# Shaping a minibinder against a bacterial UPF0102 protein

The starting design is a helical minibinder of 71 residues that lies across a helix and neighbouring loops of its target, the bacterial UPF0102 protein SAMN05660330_01058. All structures and outcomes described here are computed, and none has been confirmed by experiment.

Target sequence: MLNRLQLLGKNGEKRAAGFLKRNGFKLVEQNFRCRYGEIDIIAYDGPCLVFVEVKTRSSNDYGNPLSAVTARKQQQICKAAQLFLAQKNLYHCQVRFDVVAVLHQKGQPPRIDLVKNAFEYCL

Starting binder sequence: SLLELKMHVERFKEKYKRIVKGGKKVTEEDVKKFWDKHIPEKEKEEIREVLRAMGLTEEDFYEVMASVLNQ

Modelled complex:
Amino acid sequence: MLNRLQLLGKNGEKRAAGFLKRNGFKLVEQNFRCRYGEIDIIAYDGPCLVFVEVKTRSSNDYGNPLSAVTARKQQQICKAAQLFLAQKNLYHCQVRFDVVAVLHQKGQPPRIDLVKNAFEYCL
Amino acid sequence: SLLELKMHVERFKEKYKRIVKGGKKVTEEDVKKFWDKHIPEKEKEEIREVLRAMGLTEEDFYEVMASVLNQ
């Protein structure tokens, strides 16, 4: 049985994926895992390969889902992205790192915001 | 750079396939053993330099190679 945070995160990722598709992104992979962690969504926005971090919260959480991804998390995502590019032979792709913020609201559809170029490619 | 890494990945892949025959799944440990035994120290240093510039480790290279060799 999934706990509340796992269910919220899983629901948030599903909603983020739908939002991205509705906004013209072509999904490539979800939940890519490597030794540095997981990249939630990988998708094309036109010619650009985008690595997406999904941040979720409910109305009962005090955290800001639009808070800057920590420097440590940025490094983890960048390293994971490099491994993905190397493993998939995608050495020439234009790359971008985005954040999708999902706010679950009781009795309402969630609010979903896309922050393009949320942080720079670390290499 | 990613392009420098690509060169080394392709070179390693060709060497591996020429020397190691068989269709068994390749592990990171298998890649490390091959690295230790068959890769000249000068080439190891070149690969290490590329990885360090990218913030990556030898273990990252082993993971990439295991993935590539199992495709």
């Amino acid at each position: 049985m999934l706990n509340r945070l796992q269910l919220l995160g899983k629901n948030g990722e599903k909603r983020a994926a739908g939002f991205l598709k509705r906004n013209g992104f072509k999904l490539v992979e979800q939940n890519f895992r490597c030794r540095y962690g997981e990249i939630d969504i990988i998708a094309y926005d036109g010619p650009c390969l985008v690595f997406v971090e999904v941040k979720t919260r409910s109305s009962n959480d005090y955290g800001n889902p639009l808070s800057a991804v920590t420097a440590r998390k940025q490094q983890q995502i960048c390293k994971a992205a490099q491994l993905f590019l190397a493993q998939k032979n995608l050495y020439h792709c234009q790359v971008r790192f985005d954040v999708v913020a999902v706010l679950h609201q009781k009795g309402q559809p969630p609010r979903i915001d896309l922050v393009k170029n949320a942080f720079e490619y670390c290499l | 750079s990613l392009l420098e890494l690509k060169m080394h990945v392709e070179r390693f892949k060709e060497k591996y396939k020429r020397i190691v025959k068989g269709g068994k799944k390749v592990t990171e440990e298998d890649v490390k053993k091959f690295w230790d035994k068959h890769i000249p120290e000068k080439e190891k240093e070149e690969i290490r330099e590329v990885l360090r510039a990218m913030g990556l480790t030898e273990e990252d290279f082993y993971e990439v190679m295991a993935s590539v060799l199992n495709q």

From binder helix 1, L2 rests against target L85 and Y91, and K6 also lies against Y91. Binder M54, in helix 3, meets target Q82 and L123. In the following loop, binder G55 makes a backbone hydrogen bond to target K79, which L56 also touches.

Binder helix 4 supplies much of the rest. D60 and E63 form salt bridges with target R35, as does E28 from helix 2, and E59 makes a backbone hydrogen bond to the same arginine. D60 also hydrogen-bonds to target Y36 and lies against Y36 and L83. Further along, binder V64 meets target A86, S67 meets target Q87, and Q71 hydrogen-bonds to the Q87 backbone.

Each design is made from the incumbent, the best design so far, and is compared with it. Mutations always refer to the binder.

## Helices 3 and 4 opposite target Q82 and R35

Predicted binding to the target under M54E is severely impaired. The methionine lies against target Q82 and L123, whereas the glutamate variant cannot be placed on the target with confidence. A flexible, nonpolar side chain has become a charged one, which is probably costly to shield from water at this site.

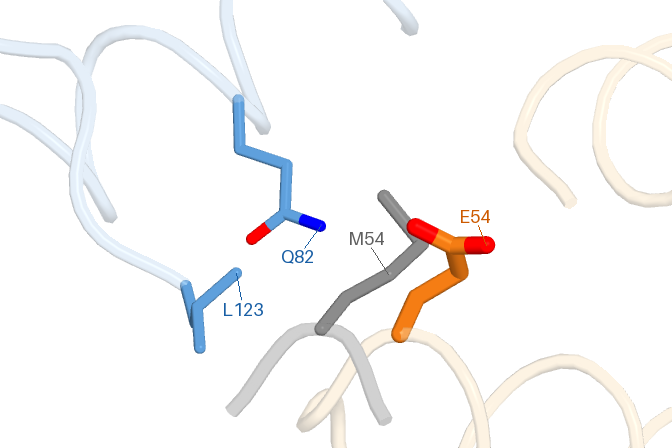
M54E beside target Q82 and L123, with the old side chain in gray, the new one in orange and target residues in blue. In every panel, a dashed line is a polar contact in that particular model; the text counts only contacts that most of the models share.

Predicted affinity for the E63Q variant stays about the same. The neutral amide gives up the salt bridge to target R35 and only grazes L83 and Q87. That bridge therefore seems dispensable, perhaps because other binder acids already pair with R35. The starting design remains the incumbent.

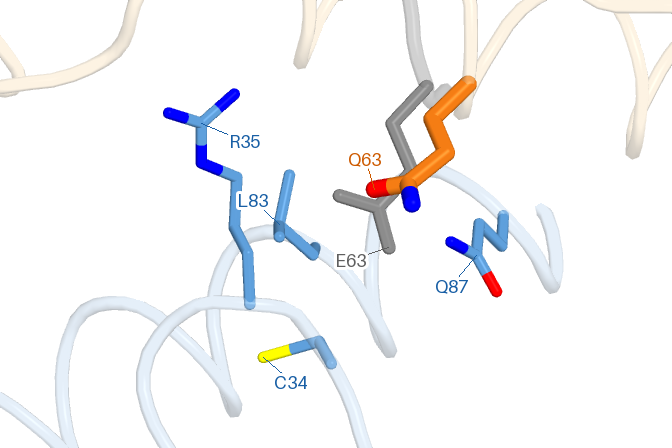
E63Q with target C34, R35, L83 and Q87.

For M54N+D60T, the direction of predicted binding is steeply downward. No reliable complex emerges, so the new contacts are unknown. Asparagine shortens the side chain facing target Q82 and L123 and makes it polar, while threonine lacks the charge with which D60 holds target R35. Either change could be responsible.

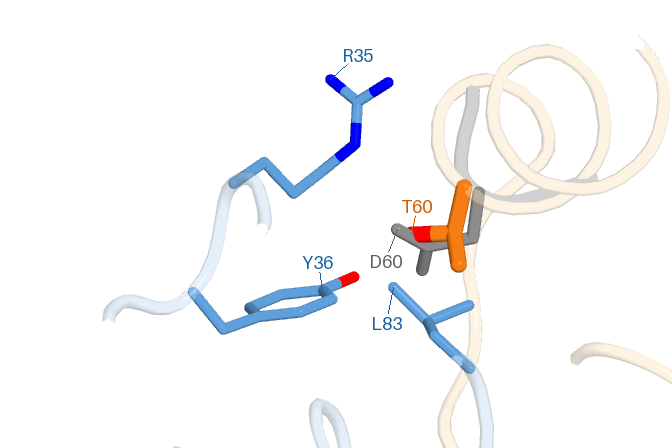
D60T near target R35, Y36 and L83, with the variant laid onto the earlier design's pose.

## Helix 1 and the target loop around Y91

The prediction places K6W+A53L below the incumbent. W6 keeps the lysine's contact with target Y91 and adds packing and a hydrogen bond with N89. In helix 3, A53 grazes target L123, but the larger L53 finds no stable partner. Elsewhere, binder L3 gains contact with target Y91 and V64 with Q87, while M54 trades its packing against Q82 for a backbone hydrogen bond. The added contacts bring no net benefit, and the cost cannot be assigned to either mutation.

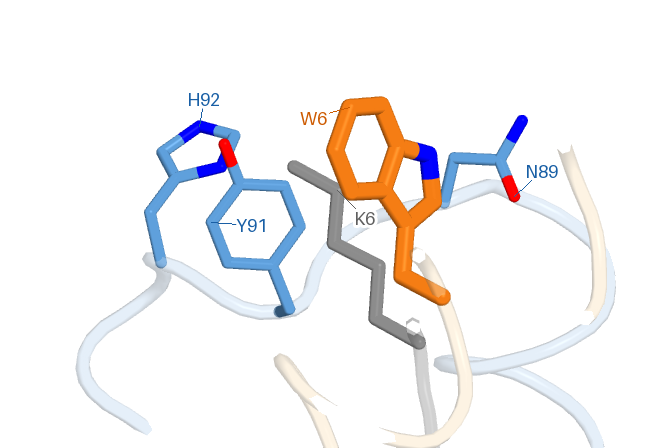
K6W with target N89, Y91 and H92.

Under V9N, modelled binding is impaired. The helix 1 valine only brushes target Y91, and the asparagine hydrogen-bonds to it, but binder M54 loses its packing against target Q82. The new bond may not repay the cost of taking an amide out of water, or the mutation may shift how the helices sit.

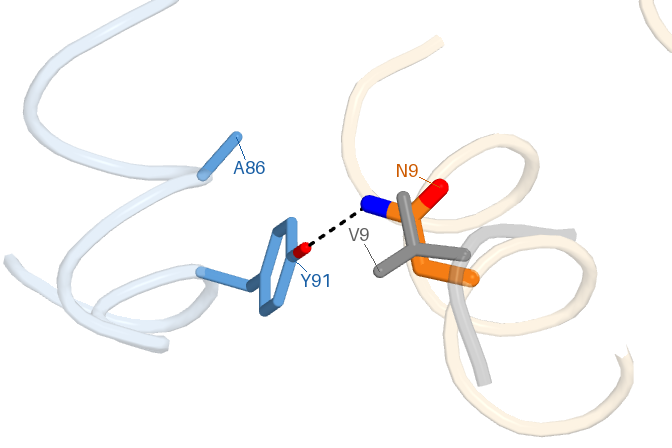
V9N with target A86 and Y91.

## The loop and the helices along the target's K79 to H92 stretch

Predicted affinity for L56F+S67D goes down. In the binder loop, phenylalanine extends the leucine's contact with target K79 to Y36, Q82 and L83. In helix 4, D67 lies against target Q87 as the serine does, but now carries a charge. Binder M54 loses its packing with target Q82 and D60 with L83, so the ring may be taking over its neighbours' contacts more than adding to them.

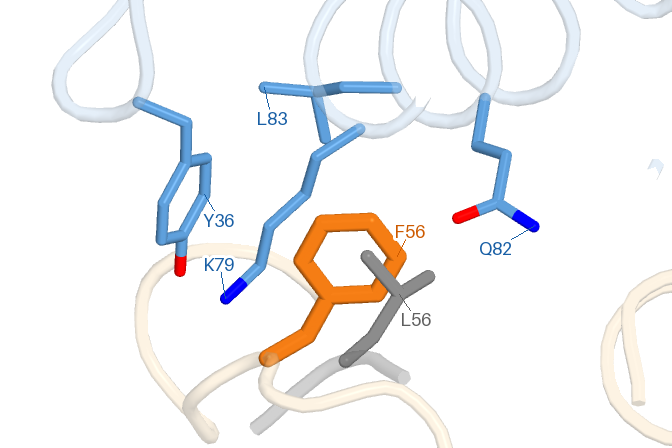
L56F with target Y36, K79, Q82 and L83.

With L3F, predicted binding shows no clear movement. L3 sits in helix 1 at the fringe of target Y91 and H92, and the phenylalanine makes no lasting contact. This position appears too peripheral for a larger hydrophobic group to help, and the incumbent stands.

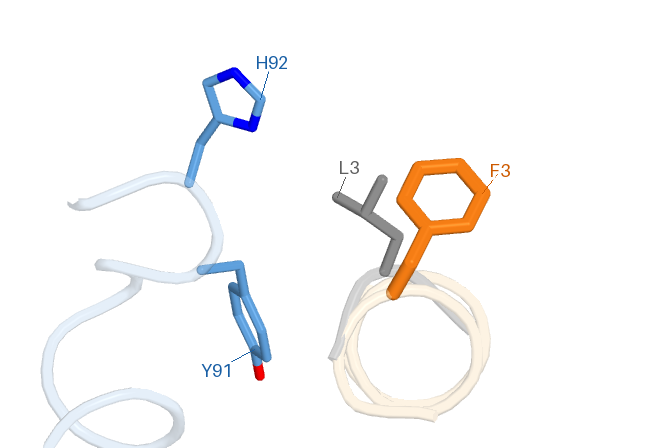
L3F with target Y91 and H92.

S67D alone ranks far below the incumbent in predicted binding. The serine fits against target Q87, whereas the aspartate variant has no dependable placement. A carboxylate may be poorly accommodated so near the Q87 backbone carbonyl. This makes S67D the likelier liability in L56F+S67D, although the contacts do not explain why that pair suffers less.

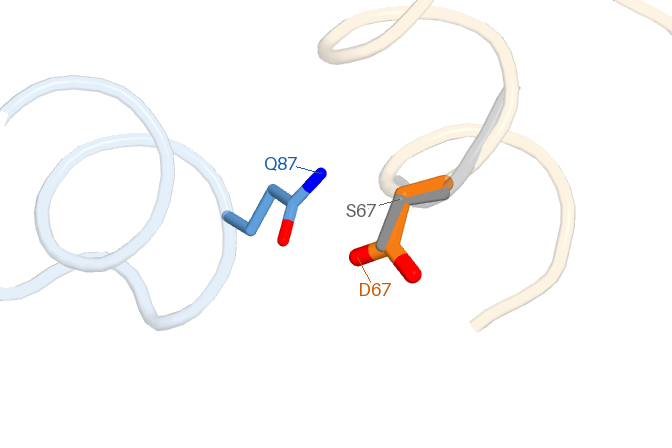
S67D beside target Q87.

Binding under L5V+L56F is predicted to be roughly preserved. In helix 1, position 5 exchanges a faint contact with target A86 for an equally faint one with Y91. F56 reaches target Y36 and Q82 as well as K79, and binder S67 gains a hydrogen bond to the Q87 backbone. Once again, M54 loses its packing with Q82 and D60 with L83. The gains and losses seem to cancel, and neither mutation is kept.

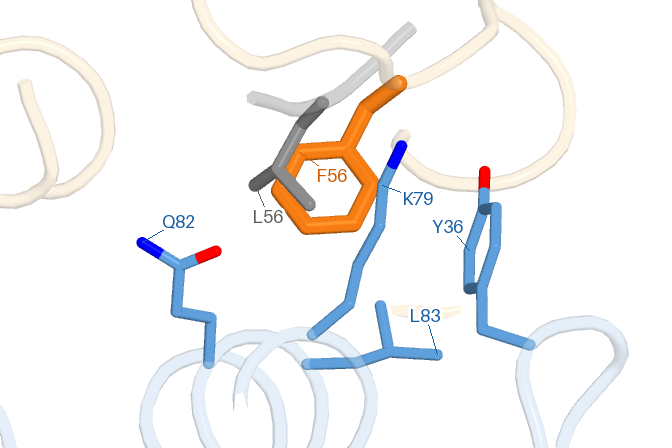
L56F, made together with L5V, among target Y36, K79, Q82 and L83.

Predicted affinity for the E10D variant goes up. Neither the glutamate nor the shorter aspartate at this helix 1 position makes a persistent contact with the target, so the contacts do not explain the gain. An indirect effect on the binder's own structure is possible. E10D becomes the incumbent.

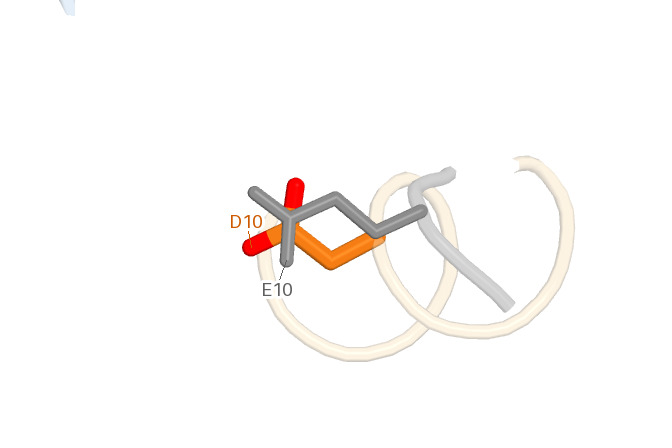
E10D, with no target residue close enough to be drawn.

## Helix 4, its neighbours and the target's R33 to Y36 segment

The computed trend for L5W+D60F is sharply downward. L5 only skims target A86, but D60 forms a salt bridge with R35, hydrogen-bonds to Y36 and lies against both and L83. Phenylalanine can make neither polar interaction, and the variant yields no trustworthy complex. Losing the aspartate is a plausible cause, as in M54N+D60T, though the bulky W5 may also interfere.

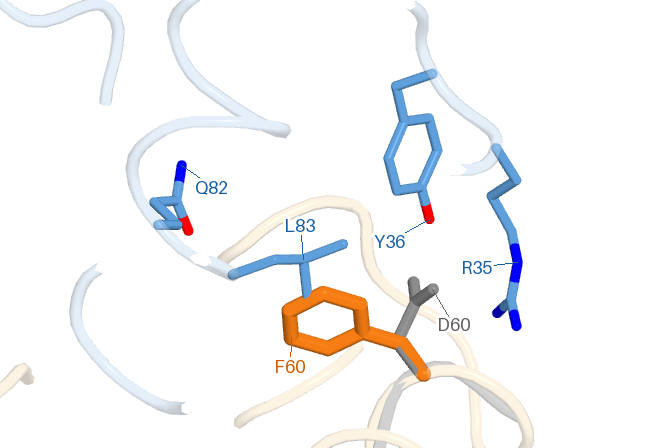
D60F near target R35, Y36, Q82 and L83, with the variant laid onto the earlier design's pose.

The prediction puts T57K+E63R above the incumbent. In the loop, T57 has only marginal contact with target R35 and Y36, while K57 makes a backbone hydrogen bond to Y36. R63 gives up the salt bridge to R35, but hydrogen-bonds to the target R33 backbone and to Q87, and lies against C34 and Q87. Binder S67 also gains a bond to the Q87 backbone. Arginine's length and multiple hydrogen-bond donors appear to let it span a target strand and helix, although the credit belongs to the pair. Both mutations join E10D in the incumbent.

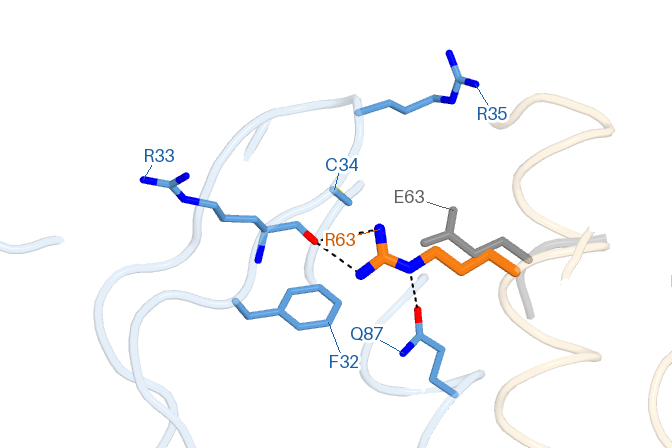
E63R with target F32, R33, C34, R35 and Q87.

Modelled binding under M54Q+R63A is impaired. Q54 retains the backbone hydrogen bond that M54 makes to target Q82 in the incumbent, and replaces its packing with a further hydrogen bond. A63 is too short to reach target R33 or C34 and scarcely meets Q87. The bonds from binder K57 to target Y36 and from S67 to the Q87 backbone also disappear. Lost methionine packing and the lost arginine network could both contribute.

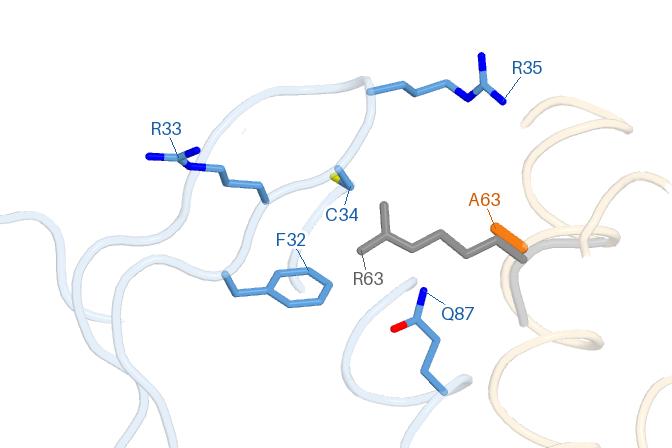
R63A with target F32, R33, C34, R35 and Q87.

Predicted affinity for V9I+V64S falls steeply, and the position of the binder becomes uncertain. V9 has only slight contact with target Y91, whereas V64 makes a nonpolar contact with A86. A small polar serine would probably cover that alanine poorly, but the extra bulk of I9 cannot be excluded as a cause.

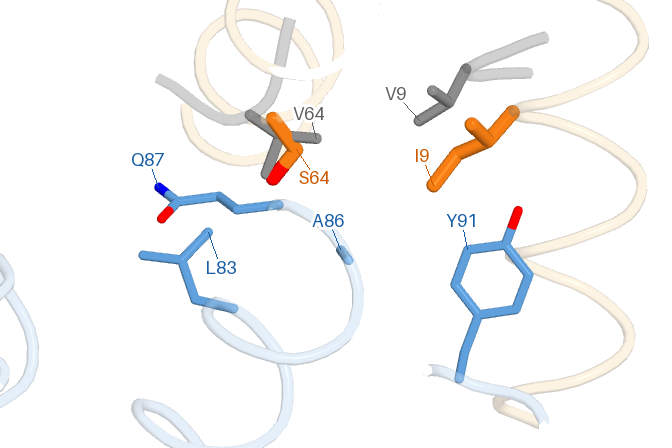
V64S and V9I with target L83, A86, Q87 and Y91.

For E59S, predicted binding moves downward. In the incumbent, this helix 4 glutamate makes little direct contact with target R35, while the serine forms a hydrogen bond to it. The new bond may be worth less than a negative charge near the arginine, since electrostatic attraction does not require close contact.

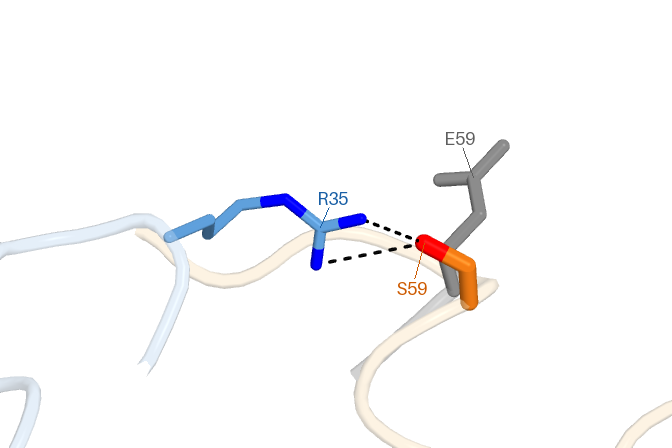
E59S beside target R35.

K6R+R63L falls below the incumbent in predicted binding. R6 keeps the helix 1 contact with target Y91 and adds a hydrogen bond to H92. L63 still lies against target Q87, but loses the C34 contact and the hydrogen bonds to R33 and Q87. Together with M54Q+R63A, this suggests that the arginine's reach and polar tip matter, though neither design changes it alone.

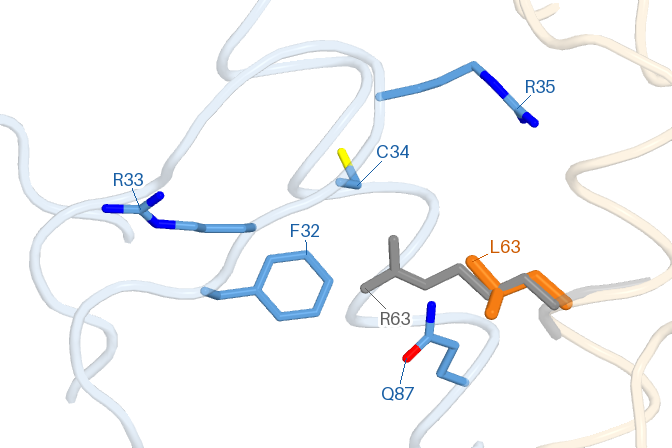
R63L with target F32, R33, C34, R35 and Q87.

## Contacts along the target helix from K79 to A86

Under L2W+G55M, predicted binding is severely impaired, and no convincing arrangement of the two proteins is found. L2 fits against target L85 and Y91, where tryptophan may be too large. G55 makes a backbone hydrogen bond to target K79 and may rely on a loop conformation that methionine adopts less readily. The two effects cannot be separated.

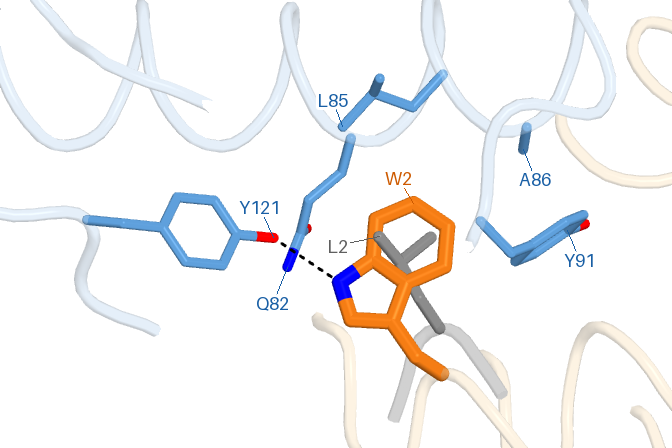
L2W with target Q82, L85, A86, Y91 and Y121.

Predicted affinity for K57V+V64I goes up. The backbone hydrogen bond from position 57 to target Y36 gives way to valine packing against R35. I64 keeps the contact with target A86 and, with its extra carbon, also reaches L83. Binder R63 gains contact with L83 too, while L56 and D60 lose theirs. A modest increase in nonpolar bulk seems to suit this patch, although V57 may share the credit. Both mutations are kept.

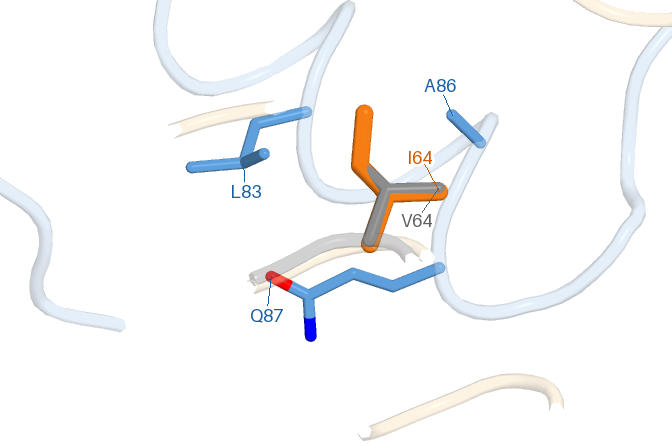
V64I with target L83, A86 and Q87.

## The resulting complex and the target's preferences

This last incumbent is the best design overall. It differs from the start by E10D+T57V+E63R+V64I, has a confidently modelled interface and ranks far above the starting design in predicted binding.

Final binder sequence: SLLELKMHVDRFKEKYKRIVKGGKKVTEEDVKKFWDKHIPEKEKEEIREVLRAMGLVEEDFYRIMASVLNQ

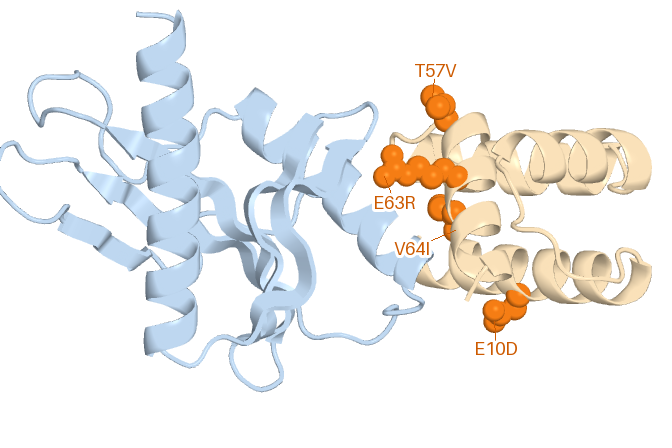
The whole final complex, with the target in pale blue, the binder in pale orange and the side chains that differ from the start as orange spheres.

The predictions favor an interface centred on binder helix 4. Aspartate at position 60 pairs with target R35 and Y36, supported by a nearby glutamate at 59. Arginine at 63 links the target R33 backbone to Q87, and isoleucine at 64 covers target L83 and A86. A small, neutral serine at 67 and glutamine at 71 hydrogen-bond to the Q87 backbone. The evidence at 60, 63 and 64 rests largely on paired mutations and is correspondingly less certain.

Around this core, the favored binder has methionine at 54 against target Q82, glycine at 55, leucine at 56 against target Y36 and K79, and valine at 57 against R35. In helix 1, L2 and K6 meet target Y91, with L2 also covering L85, and aspartate is preferred at 10 for reasons the contacts do not reveal.

The clearest things to avoid are a negative charge at binder position 54 or 67, asparagine at 9 and serine in place of E59. Designs that remove D60 or R63, put serine at 64, or enlarge positions 2 and 55 together also fare poorly. Extra aromatic bulk at 3 or 56 brings no predicted gain, and an added hydrogen bond is a poor guide to predicted affinity when it comes at the expense of existing packing or charge.